# Minibinder substitutions against phosphinothricin N-acetyltransferase

The target is phosphinothricin N-acetyltransferase from *Alcaligenes faecalis*.

Target sequence: MPSSSSHPSTPDAPQRVGVELARCACTVRVVRDDDLPAITAIYAHHVRTGTASFEEVPPDDTEMRARCAKVLDAGLPYLVAERDGKLLGYAYATHYRPRSAYRFTLEDSVYIAPDAIGQGVGRTLLLTLIARCEGGPWRQLIANVGDSGNTASLGLHAACGFVQAGVLKSVGFKFGRWIDTVLMQRPLNAGDTTLPE

Starting binder sequence: MLPLKTLTIEELREELGEDAEAVLELIEEAKEAAKESGRPEEIVEVAEIDDIAYVVIYNPRTGETFLDRMELGLEEPNGPEDVKRYRVEL

Backbone model:
């Protein structure tokens, strides 16, 4: 739906702007153990069919549970979106890199079930993830978008306040072709306008 | 770390202006969803009005309601005014 009829001043059309509520028809919550089979299936789909993951062999449920536990043990958010008991997608944050100078920088990951794409689920998850990260000491959030042709992910991140920081050309190889990583970045909290501590 | 400001309902109305009633409805929906689920996990409701995203987080264990207001589409996406964070007392 367009946000409204854009025509100003029609006799029978609403003339109000700025009060229309736009929502995804889904609920976001923290991951539970019984979500992991669906999470594993969603990730496996993206591993097999797209470039959002640079993995080529889908991890099994045991490995995915271990990855999820690592995020939660680090005190970082791992979120799911659901509708009517069906899991539509998930998102989580990890530390961007292990060296201590990076300790204020996170990386986001968002994966949407194939039958839930195009319904605002990714935007809802990413906005929620940002809100959860704002509760901590972190100052930057990075997205590694696999491939430069992934316009859906690039658009999603841009809509959530990320700007493109660069392109690492031809750093991945999948499906018989070279693929890029596009780096996108947004601030968390005060960003770099104050020192931490 | 962004300052956490505690607001009453009346202070929320002053803070959010014409968006306030829509946000109060969003808070009520989060509370209703928590009741219907019967589960202890936090419920999140997200809604957008123009270029502003509102993220409501309700904790059924504590009864606390948190609200983030995120300005999107800014030419300057860096800075503390992009996101404001509240605890709402109901």
């Amino acid at each position: 739906m367009p946000s409204s009829s854009s025509h100003p001043s029609t006799p029978d059309a609403p003339q109000r702007v700025g009060v229309e509520l736009a929502r995804c028809a889904c609920t976001v919550r923290v991951v539970r153990d019984d979500d992991l089979p669906a999470i594993t299936a969603i990730y496996a789909h993206h591993v097999r069919t797209g470039t959002a993951s640079f993995e080529e062999v889908p991890p099994d449920d045991t490995e995915m549970r271990a990855r999820c536990a690592k995020v939660l043990d680090a005190g970082l958010p791992y979120l799911v979106a659901e509708r009517d008991g069906k899991l539509l997608g998930y998102a989580y944050a990890t530390h961007y890199r292990p060296r201590s100078a990076y300790r204020f920088t996170l990386e986001d990951s968002v994966y949407i079930a194939p039958d839930a794409i195009g319904q605002g689920v990714g935007r809802t998850l990413l906005l929620t993830l940002i809100a959860r990260c704002e509760g901590g000491p972190w100052r930057q959030l990075i997205a590694n978008v696999g491939d430069s042709g992934n316009t859906a992910s690039l658009g999603l991140h841009a809509a959530c306040g990320f700007v493109q920081a660069g392109v690492l050309k031809s750093v991945g190889f999948k499906f018989g072709r070279w693929i890029d990583t596009v780096l996108m970045q947004r601030p968390l909290n005060a960003g770099d306008t104050t020192l931490p501590e | 770390m962004l300052p956490l400001k505690t607001l009453t309902i009346e202070e929320l109305r002053e803070e959010l202006g014409e968006d306030a009633e829509a946000v109060l409805e969003l808070i009520e929906e989060a509370k209703e969803a928590a009741k219907e689920s019967g589960r202890p996990e936090e419920i999140v409701e997200v809604a957008e009005i123009d270029d502003i995203a509102y993220v409501v987080i309700y904790n059924p264990r504590t009864g606390e309601t948190f609200l983030d207001r995120m300005e999107l589409g800014l030419e300057e996406p860096n800075g503390p005014e992009d996101v404001k964070r509240y605890r709402v007392e109901l």

Every structure and effect here comes from a computational prediction, and nothing is measured at the bench.

## 1. V46->A

Binder V46, on strand 2, rests against T124 in a target helix. Shortening it to alanine is predicted to be very harmful. The mutant has no reliable placement on the target, which suggests that valine's branched side chain supplies packing that a lone methyl cannot. The starting sequence remains the working design.

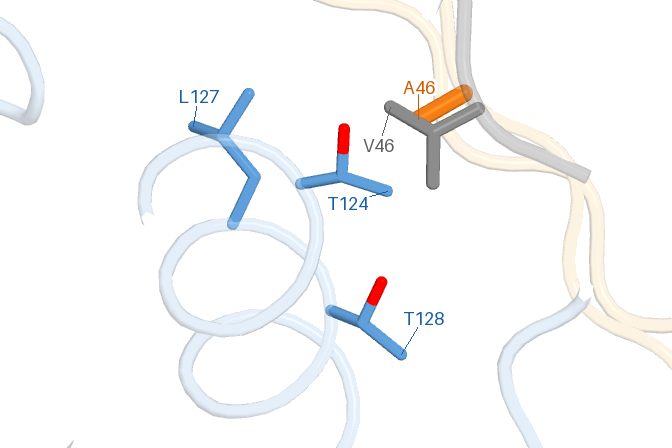
V46->A near target T124, L127 and T128, with the old side chain gray, the new one orange and target residues blue. Here and below, any dashes link polar atoms that lie close in one sampled model; the discussion ignores those that don't recur across predictions.

## 2. E29->L

On binder helix 2, E29 forms a salt bridge with target R23. Leucine is predicted to be harmless, with no clear gain. It lies against R23, so nonpolar contact may offset the lost charge pair, or the pair may matter little. The working design keeps E29.

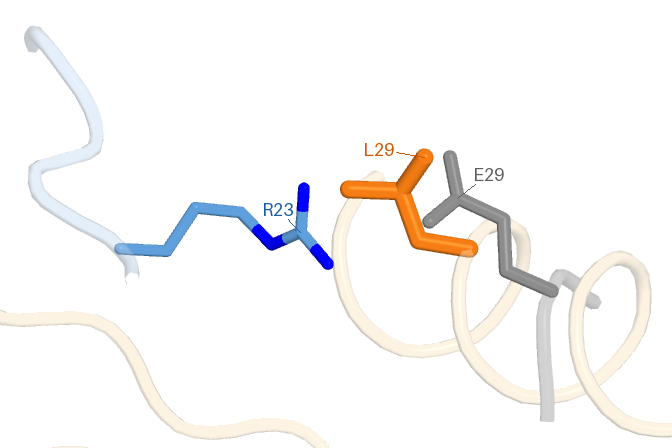
E29->L beside target R23.

## 3. R39->L/L72->A

Both positions lie in binder loops. R39 touches target R32 despite their shared positive charge, while L72 contacts target L127 and C160. The calculation strongly disfavors the pair and gives no dependable bound structure. Lost leucine packing may outweigh any relief of repulsion, though the two effects cannot be separated.

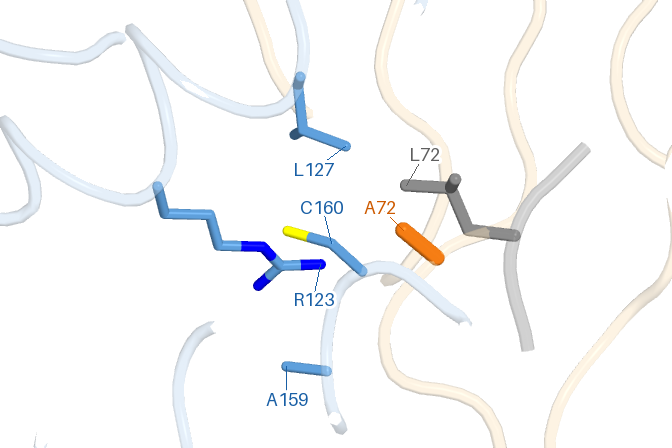
L72->A with target R123, L127, A159 and C160.

## 4. E42->H/V55->I

Binder loop residue E42 pairs with the charge of target R132, and V55 on strand 3 meets target L127 and A131. This mutant is predicted to bind far more weakly, and its position on the target is uncertain. The cause could be the missing salt bridge, crowding of the target helix by isoleucine, or both.

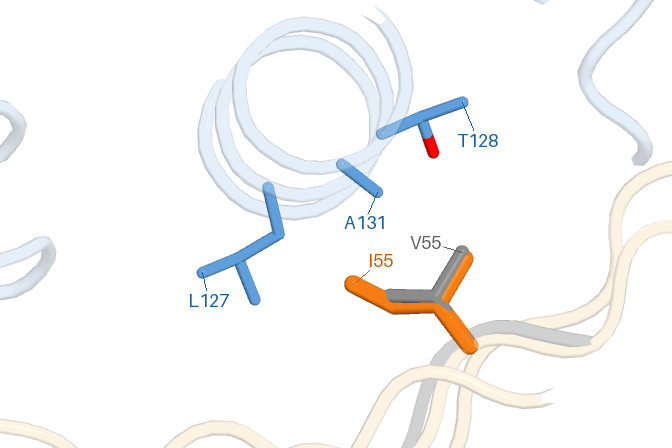
V55->I overlaid on the working design's pose, near target L127, T128 and A131.

## 5. P77->Q

P77, in a binder loop, only grazes target G161, V163 and P187. Glutamine leaves predicted binding essentially unchanged. It settles against target V163, a contact that apparently brings little net benefit, and P77 stays.

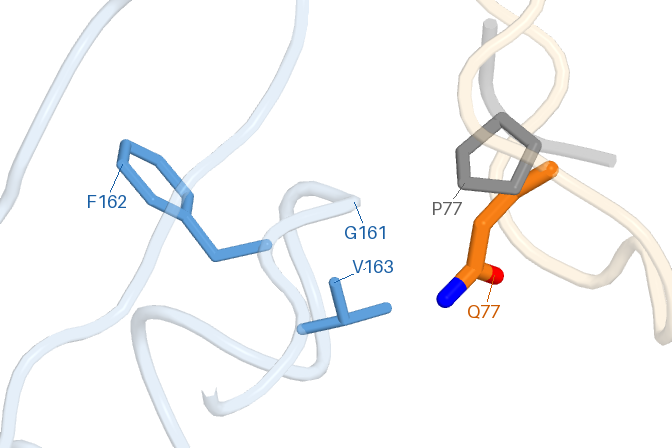
P77->Q beside target G161, F162 and V163.

## 6. E48->W/A53->K

Binder E48, on strand 2, makes a backbone hydrogen bond with target A22, forms a salt bridge with R123 and touches L127. Binder A53, on strand 3, also touches that leucine. Together the substitutions are predicted to diminish binding sharply, and no trustworthy complex emerges. Tryptophan gives up the charge pair, while lysine brings a long, charged side chain to a nonpolar contact. Either could be responsible.

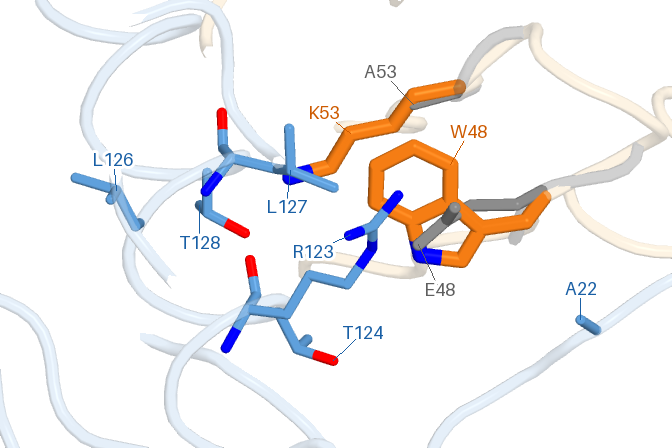
E48->W/A53->K overlaid on the working design's pose, with target residues including A22, R123 and L127.

## 7. M70->A

From binder strand 4, M70 reaches L127, I130 and A131 on the target helix. Alanine is heavily disfavored by the calculation, which cannot place the binder with confidence. The long, flexible methionine probably covers a hydrophobic patch beyond alanine's reach.

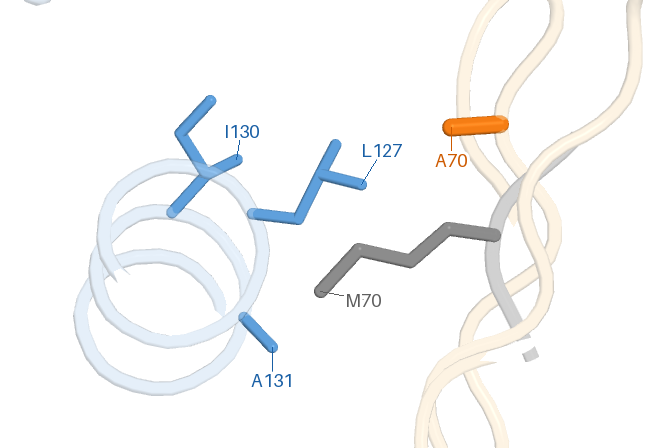
M70->A facing target L127, I130 and A131.

## 8. V46->F/E48->Y

Aromatic rings replace two residues of binder strand 2: V46, which contacts target T124, and E48, which engages target A22, R123 and L127. The pair is predicted to be very harmful. With no credible bound arrangement, crowding by the rings and loss of the R123 salt bridge are only possible explanations. The working design is still the starting sequence.

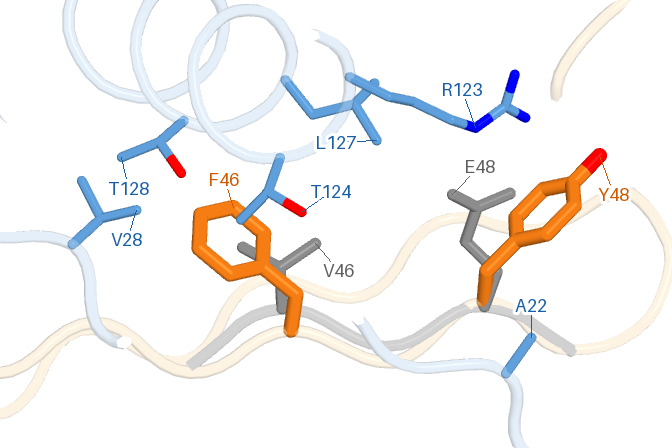
V46->F/E48->Y overlaid on the working design's pose, with target residues including R123, T124 and L127.

## 9. N78->P

Binder loop residue N78 leans on target P187. Proline is predicted to boost binding greatly. Its ring keeps that contact and adds target G161 and R186, while binder P77 now meets target P187 and binder L2 meets target A190. Proline restricts the backbone, so it may hold the loop in a shape that fits this surface. The mutant becomes the working design.

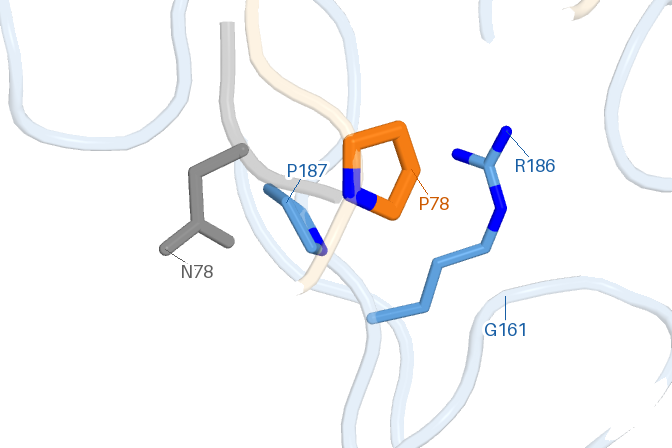
N78->P with target G161, R186 and P187.

## 10. L26->E/R85->K

L26 on binder helix 2 brushes target R23, and R85 on binder strand 5 now lies against target E134. Much weaker binding is predicted for this mutant.

E26 still only skims R23, and K85 makes just glancing contact with target E134 and G135. Binder E18, D19 and D50 gain salt bridges to target R16, but binder A22, V46 and P78 lose contact with target L21, L127 and R186, respectively. The new charge pairs seem not to repay the lost packing. Neither substitution can be blamed alone, and neither is kept.

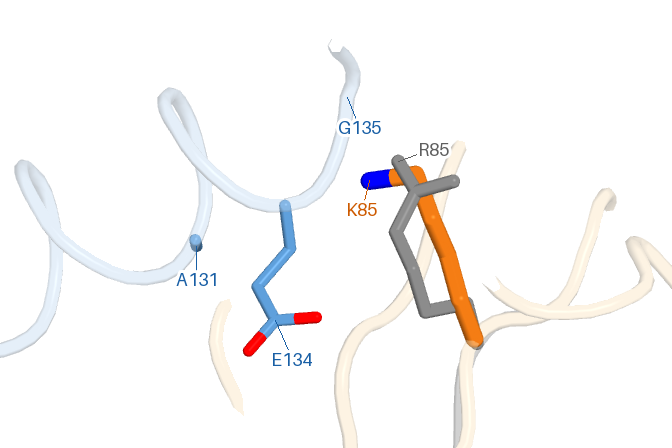
R85->K near target A131, E134 and G135.

## 11. E29->Q/E48->R

Binder E29 and E48 form salt bridges with target R23 and R123, respectively, and E48 also bonds to the backbone of target A22. The calculation strongly disfavors this mutant and leaves its placement unresolved. Since losing the charge at position 29 is tolerated in mutant 2, the likelier cause is R48, which would put a positive charge beside target R123.

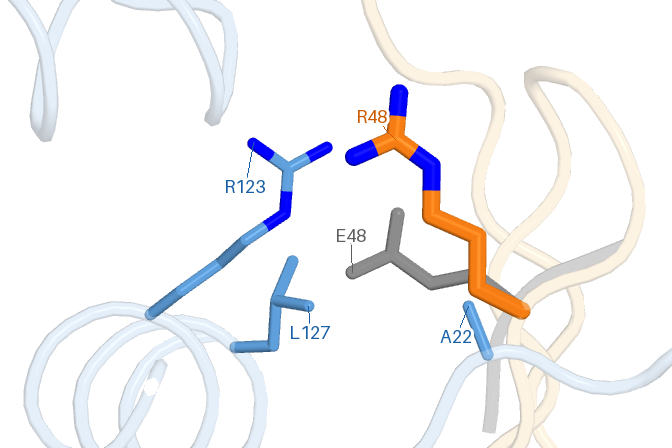
E48->R overlaid on the working design's pose, near target A22, R123 and L127.

## 12. M70->A

This substitution is now made in the working design carrying P78, where binder M70 touches target I130 and A131. It is predicted to be harmful, though less severely than in mutant 7. A70 holds no consistent target contact, and binder M1, R39 and P78 lose their contacts with target G135, R32 and R186, respectively. The proline loop may cushion the loss of hydrophobic packing. M70 stays.

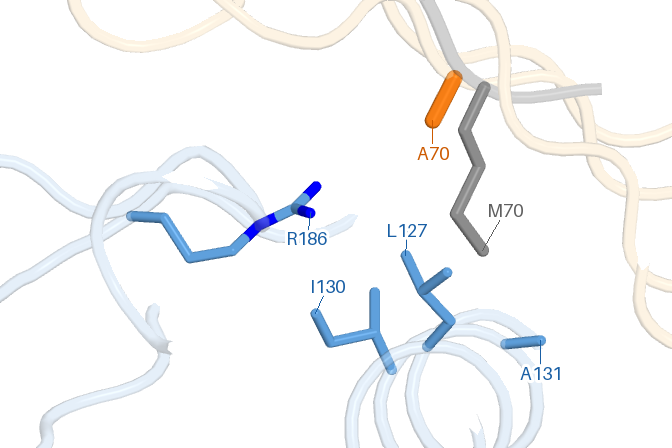
M70->A with target L127, I130, A131 and R186.

## 13. V44->F/E45->K

On binder strand 2, V44 touches target V28 and T128, and E45 forms a salt bridge with target R23. The mutant is predicted to bind more tightly.

F44 keeps valine's contacts, adds target R29, L79 and R132, and makes a backbone hydrogen bond with V28. K45 gives up the salt bridge but hydrogen-bonds to target T27, which binder I43 also touches. Binder L2 and I57 lose contact with target A190 and R132, respectively. The ring plausibly fills space between the target's strand and helix while the two backbones pair, although the gain cannot be assigned to either substitution alone. Both enter the working design.

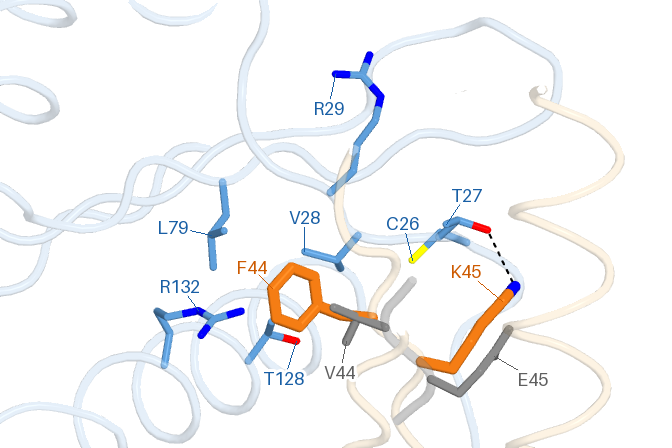
V44->F/E45->K with target residues including T27, V28, R29, L79, T128 and R132.

## 14. E18->D

In the working design, binder loop residue E18 has only marginal contact with target V17 and V19. The calculation is indifferent to the shorter aspartate. D18 has no lasting contact with the target, consistent with a position that contributes little, and E18 is retained.

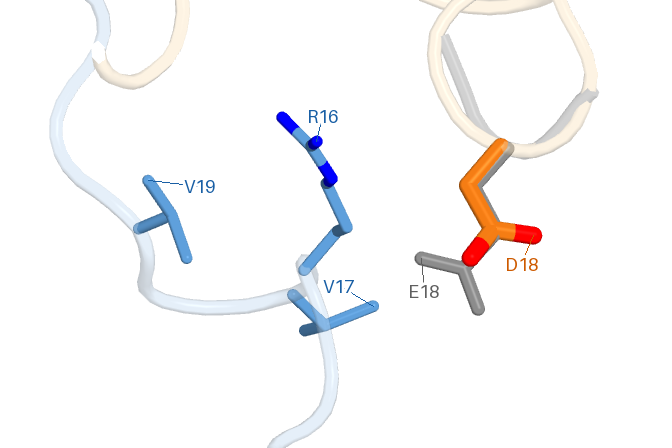
E18->D near target R16, V17 and V19.

## 15. D68->V

D68, on binder strand 4, sits against target A131. Valine is predicted to be helpful and joins the working design.

V68 touches the same alanine, and a nonpolar side chain probably suits that methyl group better than a carboxylate does, especially with target E134 nearby. Elsewhere, binder E41 gains contact with target V30, binder E42 forms a backbone hydrogen bond with that valine, and binder L2 meets target E134. Binder M1 and V55 lose contact with target G136 and L127, respectively.

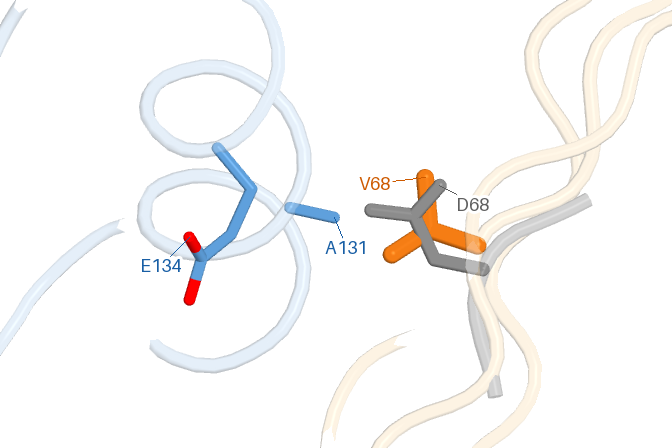
D68->V beside target A131 and E134.

## The resulting design

Mutant 15 ranks highest in the series. It carries V44->F/E45->K/D68->V/N78->P and is predicted to bind far more tightly than the start, with a confidently modelled interface.

Final binder sequence: MLPLKTLTIEELREELGEDAEAVLELIEEAKEAAKESGRPEEIFKVAEIDDIAYVVIYNPRTGETFLVRMELGLEEPPGPEDVKRYRVEL

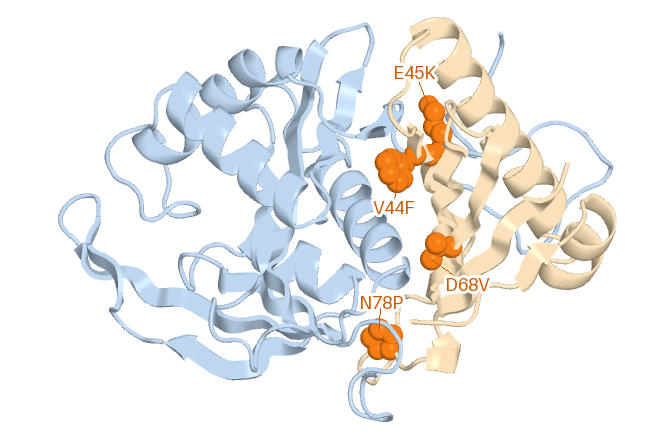
The whole final complex, with the target pale blue, the binder pale orange and side chains that differ from the start as orange spheres.

## What this target wants from a binder

The predictions favor a nonpolar sheet face against the target helix spanning R123 to A131. Binder V46 and M70 have the clearest support, since alanine at either is disfavored on its own, and valine is preferred to aspartate at position 68. Binder A53, V55 and L72 complete this face, though they are changed only in pairs.

Along binder strand 2, the calculation favors F44 with K45, an aromatic side chain and a hydrogen-bond donor beside the target strand at T27 and V28. Glutamates at binder positions 42 and 48 appear to suit target R132 and R123, again on evidence from double mutants. Near target G161, R186 and P187, proline at binder position 78 gives the largest predicted gain.

The predictions argue against trimming the hydrophobic contacts and, less certainly, against bulky or positive residues at binder positions 48 and 53, extra bulk at 46 and 55, and the L26->E/R85->K pair. The single substitutions at binder positions 18, 29 and 77 make little computed difference.